# Fitting a minibinder to a PhnB-like domain

How do you grip a surface where oily and polar groups sit side by side? This site on a PhnB-like domain-containing protein mixes methionines, prolines and aromatic rings with hydroxyls and charges, spread over strands, loops and short helices. A binder has to cover the greasy parts without leaving polar atoms buried and unpaired.

The target sequence is: MKIVTSLSFPGTCREAFDFYARALGGRITTTLTYGEAPPEMPVPDQIRDWLMHCWLEVGDQALMGSDMHPDYTPDMHRPKDGFDVTLHAADVDEGRRLFEALADGGEVRMPFAESFWSPGFGGLTDRFGVPWMVNVVAGPDWKPAHERASEA

The starting design, a 92-residue minibinder, is: SEALRKIMQDLIKKFAKVAYDEAKKVAEEKGLPPDIDINVTPPLFRKKDGSYHLLLVFHATIPASGEKVVLIVGVEIKGDKVKELGKKVKKN

Predicted starting complex, target first:
Amino acid sequence: MKIVTSLSFPGTCREAFDFYARALGGRITTTLTYGEAPPEMPVPDQIRDWLMHCWLEVGDQALMGSDMHPDYTPDMHRPKDGFDVTLHAADVDEGRRLFEALADGGEVRMPFAESFWSPGFGGLTDRFGVPWMVNVVAGPDWKPAHERASEA
Amino acid sequence: SEALRKIMQDLIKKFAKVAYDEAKKVAEEKGLPPDIDINVTPPLFRKKDGSYHLLLVFHATIPASGEKVVLIVGVEIKGDKVKELGKKVKKN
């Protein structure tokens, strides 16, 4: 079994996933537009280039995305709330780079900084309204600041 | 509703099998094991004339090669009546 997050957008899925591919160092391997639907399906001209599906690979992990038009699927287009997509970075430099890249044009909710339990942790909402957290995985030798200060 | 939920379950079961069979043909043509993973991504949208137009997307993956066969199905739902508008197979 695999867990894959699926994100919905109001016509901005292609822009969002191009942004995530750059920020995360991933590759979009599959896209399907509404215009690629069977010809018998009456697809409004306005959304023919919108993505009905997008698949982004990042290493051995993935994200899915799609566009939902509010006039056609009003209950499917909701503010992204009550969850975060969390990135666990290998070190502080990677964590900060990921955080700053995703936060570009968005809103910082919790500044990326060391805490008592992590070398780096922060929260943001990106410019497409997707909530993220970035955490740095502590190495075996990492100590929080209060333990480093007491050793000095 | 319960009626719409049942309609959706029946559509998914029917077309998951279609996607599976299409991917199985591709696997057999290439001499690959016929193990097929199915993932469904149903993008739903509604016409404002009181009917629903539904696009169902089935991703059938051949794990031995990573190849995907994509089945895209268009459905119209009008009240409790269901009509298949068309389907399309895309190989990636």
């Amino acid at each position: 079994m695999k867990i894959v997050t699926s994100l919905s957008f109001p016509g901005t899925c292609r822009e969002a996933f191009d942004f995530y591919a750059r920020a995360l160092g991933g590759r979009i391997t599959t896209t399907l537009t509404y215009g690629e639907a069977p010809p018998e399906m009456p697809v409004p001209d306005q959304i023919r280039d919108w993505l009905m599906h997008c698949w982004l690979e990042v290493g051995d992990q993935a994200l899915m995305g799609s566009d939902m038009h509010p006039d056609y699927t009003p209950d499917m287009h909701r503010p992204k709330d009550g969850f975060d997509v969390t990135l666990h970075a290998a070190d502080v430099d990677e964590g900060r780079r990921l955080f700053e890249a995703l936060a570009d044009g968005g809103e910082v909710r919790m500044p990326f900084a060391e805490s008592f339990w992590s070398p780096g942790f922060g929260g943001l909402t990106d410019r497409f309204g997707v909530p993220w957290m970035v955490n740095v995985v502590a190495g075996p030798d990492w100590k929080p600041a209060h333990e480093r200060a007491s050793e000095a | 509703s319960e009626a719409l939920r049942k309609i959706m379950q029946d559509l998914i079961k029917k077309f998951a099998k279609v996607a599976y069979d299409e991917a199985k043909k591709v696997a057999e043509e290439k001499g690959l094991p016929p193990d097929i993973d199915i993932n469904v991504t149903p993008p739903l949208f509604r016409k404002k004339d009181g009917s629903y137009h539904l696009l169902l997307v089935f991703h059938a993956t051949i794990p031995a090669s990573g190849e995907k066969v994509v089945l895209i199905v268009g459905v119209e739902i009008k009240g409790d009546k269901v009509k298949e508008l068309g389907k399309k197979v895309k190989k990636n």

All structures and effects here come from a structural model, so they are plausible predictions that no experiment has checked. Each variant makes one replacement in the incumbent, the best design so far.

1. What happens when His59Gln changes a residue on the binder's second strand that rests against target His53? The variant ranks far higher and becomes the incumbent. Gln59 hydrogen bonds to target Thr30 and His53 and lies against His53 and Trp55. Elsewhere, binder Asp37 gains a salt bridge to target Lys2, and binder Asn39 meets target Trp55. The flexible amide probably reaches polar partners that the stiffer ring cannot.

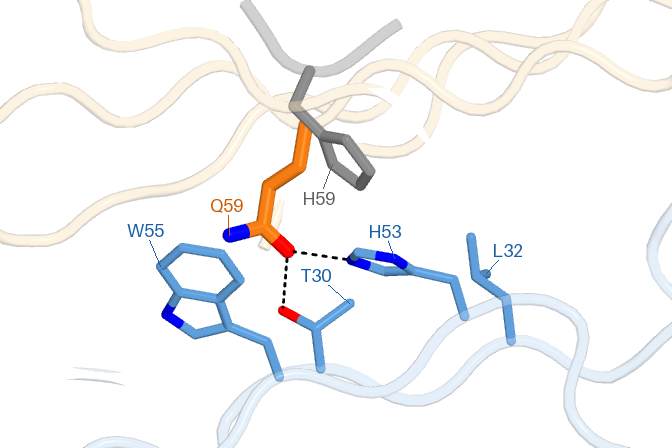
His59Gln, with the old side chain in gray, the new one in orange, and target Thr30, Leu32, His53 and Trp55 in blue. Throughout, dashed lines are the polar contacts of just the one model drawn; the text follows the consensus of the predictions, so the two can differ.

2. Gly74, on the third strand, only grazes target Pro38 and Met41, so how does Gly74Asn fare? It is expected to hurt badly, and glycine stays. The model cannot place this variant reliably, leaving no new contacts to inspect. One possibility is that a side chain here crowds the target loop.

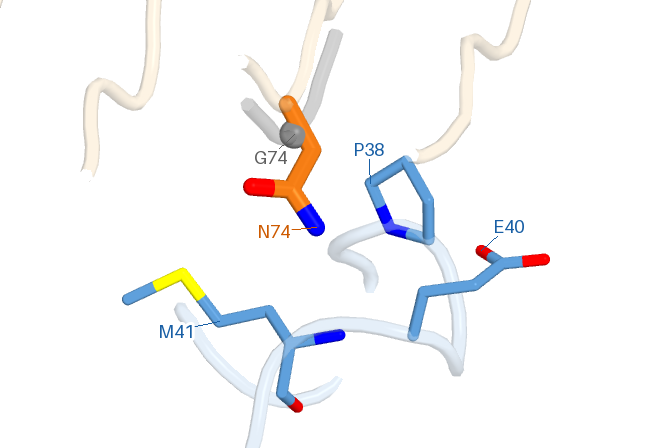
Gly74Asn beside target Pro38, Glu40 and Met41.

3. Does Val40Ile matter at a first-strand position that just brushes target Met64? The predicted effect is negative, so valine remains. Isoleucine makes the same faint contact, but binder Pro43, Leu44 and Phe45 lose touch with target Met68, Met76 and Pro44, respectively. The extra bulk may shift how the strand lies.

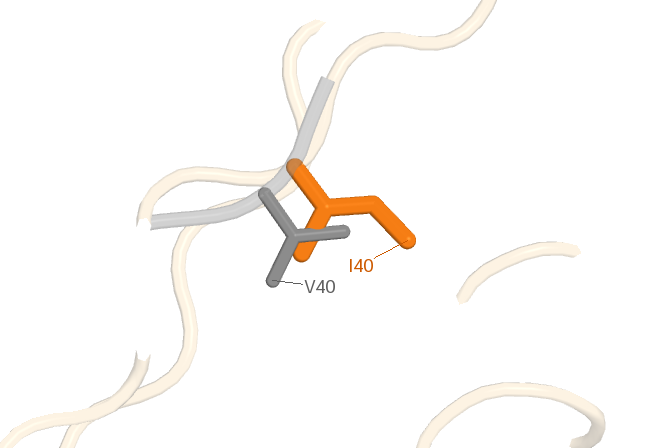
Val40Ile, with no target residue close enough to draw.

4. Further along that strand, what does Pro43Ser do where proline sits against target Tyr34 and Met68? This variant is predicted to bind more tightly and takes over as incumbent. Ser43 stays against Tyr34 and adds a hydrogen bond to it. Binder Leu55 picks up target Met52, while binder Gln59 loses its packing against target His53. The new bond is a likely reason for the gain, though serine may also suit a strand better than proline does.

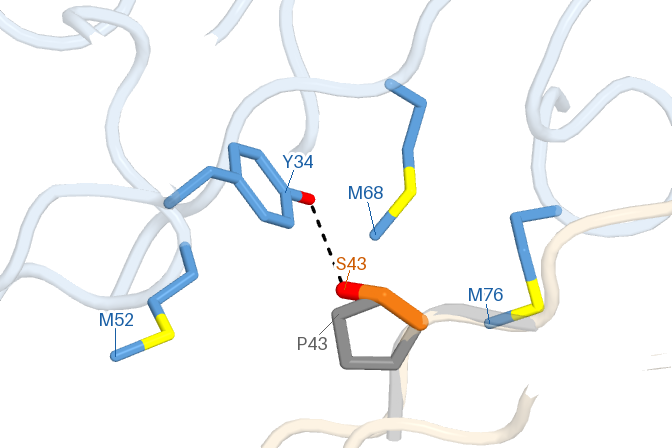
Pro43Ser among target Tyr34, Met52, Met68 and Met76.

5. Binder Phe45 nestles among target Tyr34, Met41, Pro44, Ile47, Tyr72 and Thr73, so what follows from Phe45Leu? The design ranks lower and is set aside. Of those partners, leucine keeps only Thr73. Binder Val57 gains target Leu32, but binder Leu55 loses target Met52. Leucine is hydrophobic too, yet it seems to lack the reach and flat shape to fill this pocket.

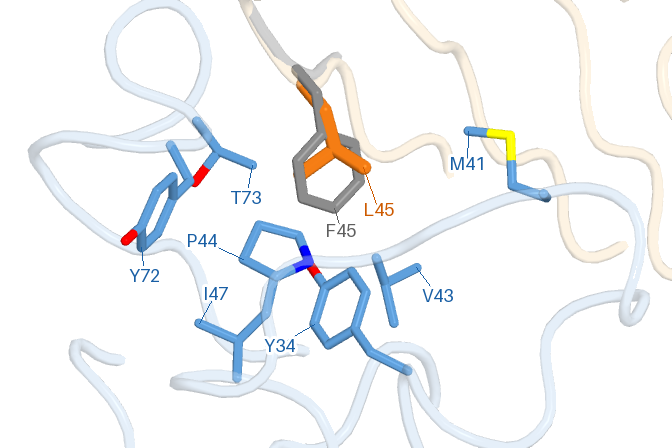
Phe45Leu surrounded by target Tyr34, Met41, Pro44, Ile47, Tyr72 and Thr73.

6. How is the negative charge of Asn39Asp received where the first strand lies on target Trp55 and Met64? The ranking is essentially unchanged, and the incumbent stands. Aspartate keeps both neighbours, which suggests that this contact depends on the shape the two residues share more than on charge.

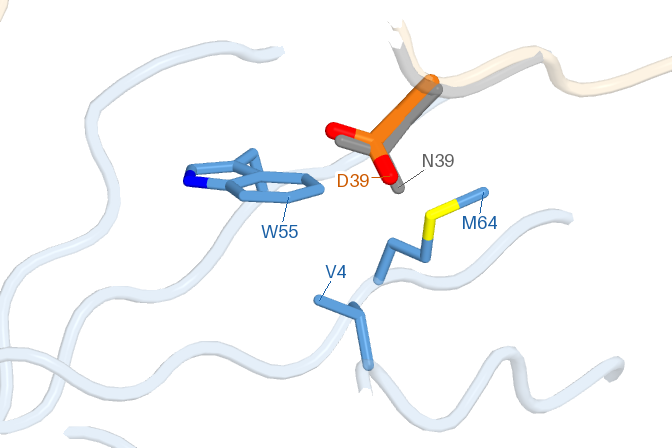
Asn39Asp near target Val4, Trp55 and Met64.

7. What about Val89Ile, at a fourth-strand position with no lasting target contact? The predicted effect is neutral, and valine is kept. Isoleucine does not engage the target either, and one branched, strand-friendly residue probably serves as well as the other.

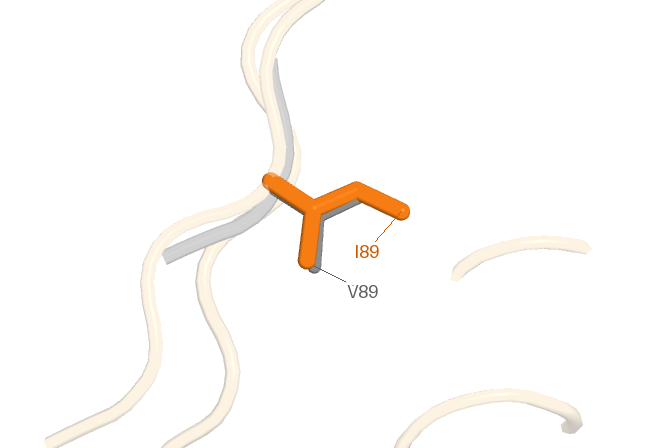
Val89Ile, with no target residue within drawing range.

8. Binder Pro63 sits in a loop without a regular partner on the target, so does Pro63Lys make a difference? It is expected neither to help nor to hurt, and it is not adopted. Lysine also finds no partner, presumably leaving its charge in water.

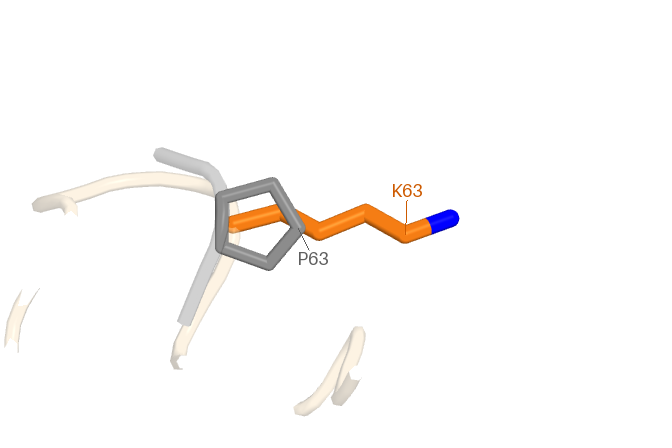
Pro63Lys, with no target residue near enough to show.

9. On the second strand, Val57 leans on target Met52 and His53, so what comes of Val57Ser? The variant is predicted to bind more weakly and is dropped. Serine only skims those residues and target Leu32, although binder Val70 now reaches Leu32. A small polar side chain probably covers this largely oily patch less well.

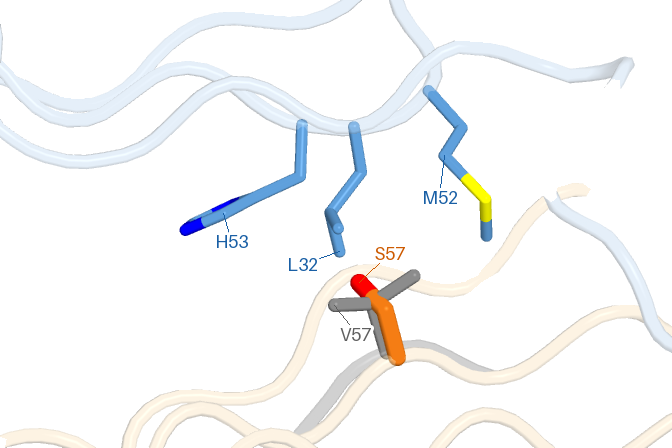
Val57Ser facing target Leu32, Met52 and His53.

10. What if Gly86Phe adds a ring where the fourth strand lightly touches target Pro38 and Glu40? The predicted effect is strongly negative, and the incumbent holds. No trustworthy arrangement of the complex emerges. As at binder position 74, having no side chain may be what lets the target loop come close.

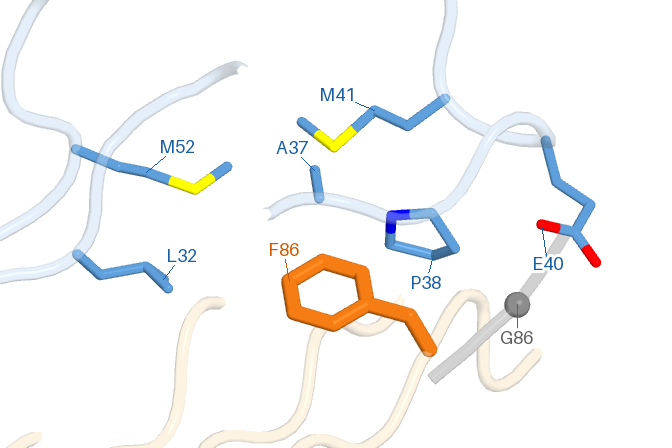
Gly86Phe with target Leu32, Ala37, Pro38, Glu40, Met41 and Met52.

11. Back on the first strand, Pro42 contacts target Met76, so how does Pro42Lys compare? It is expected to help and is carried forward. Lys42 keeps the Met76 contact, and neighbouring binder Ser43 gains one with target Met68. No salt bridge appears for the lysine, so the benefit may come from freeing the backbone while retaining a hydrocarbon stretch to lay against methionine.

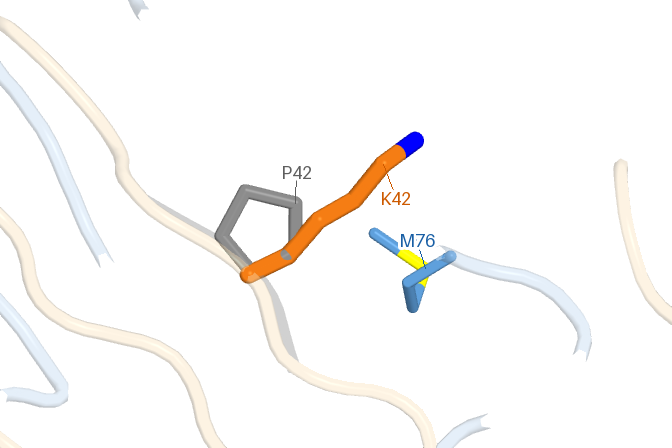
Pro42Lys next to target Met76.

12. The binder's terminal Asn92 has no persistent target contact, so what does lengthening it with Asn92Gln do? The variant ranks lower, and asparagine stays. Gln92 forms a hydrogen bond to target Thr30, but binder Lys42, Leu44 and Phe45 lose target Met76, Asp75 and Met41, respectively. A bond gained at one end of the interface may come at the cost of fit at the other.

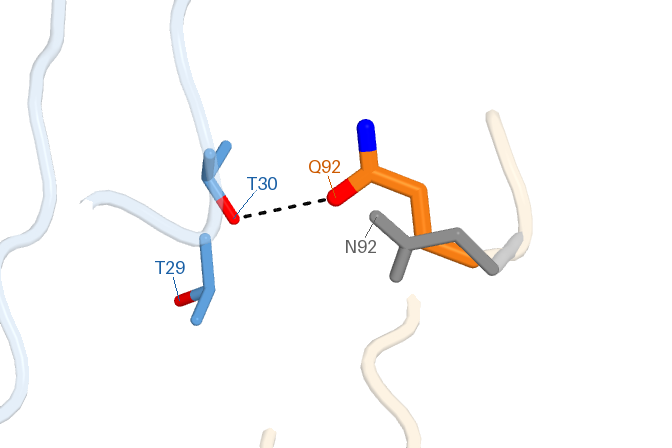
Asn92Gln near target Thr29 and Thr30.

13. What does Phe45Tyr bring by adding a hydroxyl to the ring held among target Tyr34, Met41, Pro44, Ile47, Tyr72 and Thr73? Binding is predicted to be much weaker, so phenylalanine remains. Tyrosine retains only Tyr72. Binder Lys42 and Leu44 both lose target Met76, and Leu44 also loses target Asp75. Together with the leucine result, this suggests a pocket that fits phenylalanine closely and has no place for a polar tip.

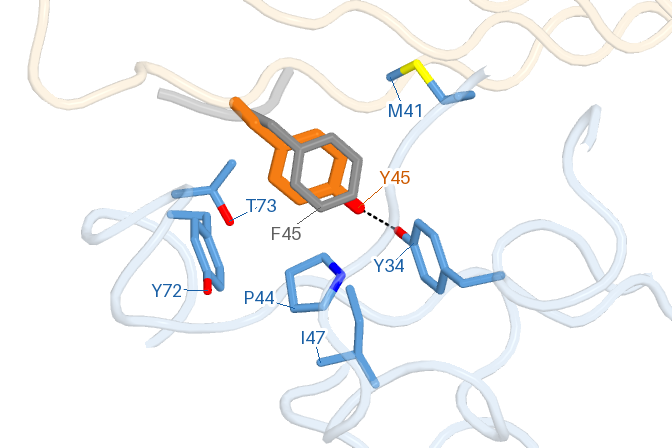
Phe45Tyr amid target Tyr34, Met41, Pro44, Ile47, Tyr72 and Thr73.

14. Binder Leu55 presses against target Tyr34, Ala37, Met41 and Met52, so where does Leu55Pro land? It ranks far below the incumbent and is discarded. Proline keeps only Tyr34 and Met41. Binder Lys42, Leu44 and Phe45 also shed contacts, though binder Val57 gains target Leu32 and binder Lys68 gains target Trp55. Proline is shorter and lacks a backbone NH, so it probably disturbs the second strand as well as the packing.

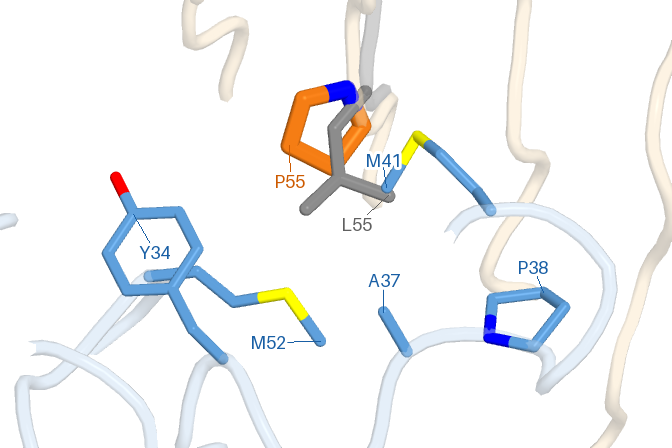
Leu55Pro against target Tyr34, Ala37, Pro38, Met41 and Met52.

15. How does the design respond when Gln59Gly removes the side chain that bonds to target Thr30 and His53 and rests on Trp55? The predicted effect is large and negative, and glutamine is retained. Glycine makes no stable target contact. This supports the idea that the amide's reach and hydrogen bonds matter, although glycine may also loosen the strand.

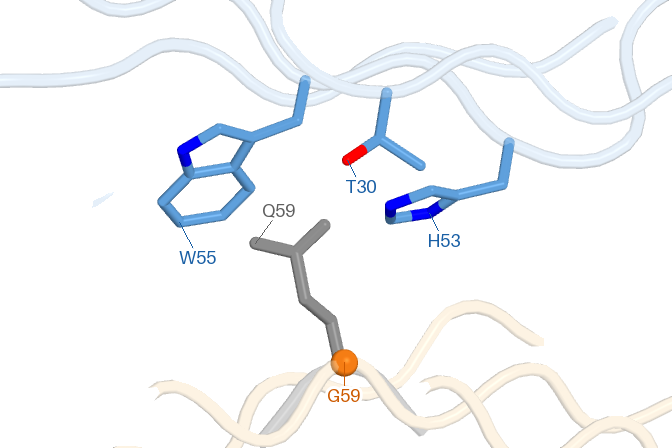
Gln59Gly opposite target Thr30, His53 and Trp55.

16. Does Asn92Ala change anything by shortening the terminal residue, which has no regular hold on the target? The variant ranks about level with the incumbent, which stays. Alanine likewise makes no lasting contact, and binder Leu44 loses target Asp75 at no evident cost. The asparagine side chain appears to contribute little.

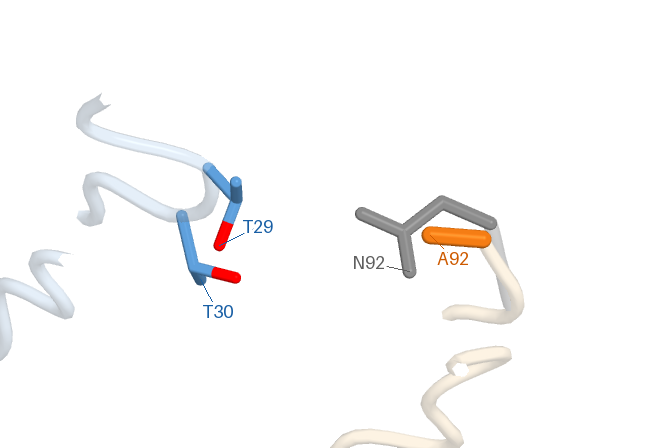
Asn92Ala beside target Thr29 and Thr30.

17. Lys87, on the fourth strand, makes glancing contact with target Pro38, so what is the effect of Lys87His? It is expected to hurt, and lysine is kept. Histidine touches Pro38 just as lightly, but binder Arg46 loses its backbone hydrogen bond to target Tyr72 and its contact with Pro74, while binder Leu44 loses target Asp75. Those losses could account for the drop, though the local contacts do not explain how they arise.

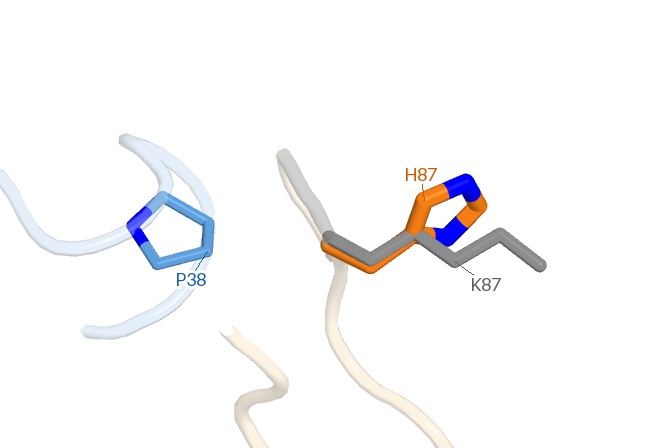
Lys87His next to target Pro38.

The best design overall combines His59Gln, Pro43Ser and Pro42Lys. It ranks far above the start, and its interface is predicted with confidence.

Its sequence is: SEALRKIMQDLIKKFAKVAYDEAKKVAEEKGLPPDIDINVTKSLFRKKDGSYHLLLVFQATIPASGEKVVLIVGVEIKGDKVKELGKKVKKN

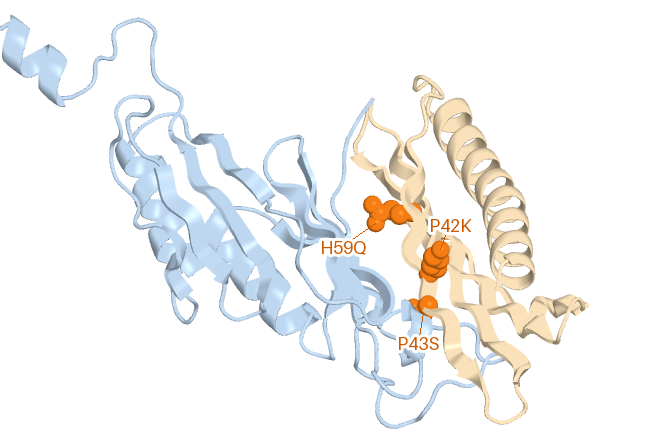
The whole final complex, with the target in pale blue, the binder in pale orange and the side chains that differ from the start as orange spheres.

What does this target want from a binder? The predictions favor a closely fitted hydrophobic centre: phenylalanine at binder position 45 in the pocket around target Tyr34, Met41 and Tyr72, leucine at 55 against target Tyr34 and Met52, and valine at 57 against target Met52 and His53. Beside that centre they favor well-placed polar groups, above all glutamine at binder position 59 for target Thr30 and His53, and also serine at 43 for target Tyr34.

On the first strand, lysine is preferred to proline at position 42, next to target Met76. The modelled interface also includes a backbone bond from binder Arg46 to target Tyr72, and salt bridges from binder Asp37, Arg46 and Lys68 to target Lys2, Asp75 and Glu57, respectively, though no variant tests these directly.

The predictions argue against adding bulk at binder Gly74, Gly86 or Val40, swapping Phe45 for leucine or tyrosine, putting proline at 55 or histidine at 87, and trimming Val57 or Gln59. Replacements at positions with little target contact bring no predicted gain here, and even a new hydrogen bond, like that of binder Gln92, is disfavored when it comes with lost packing along the first strand.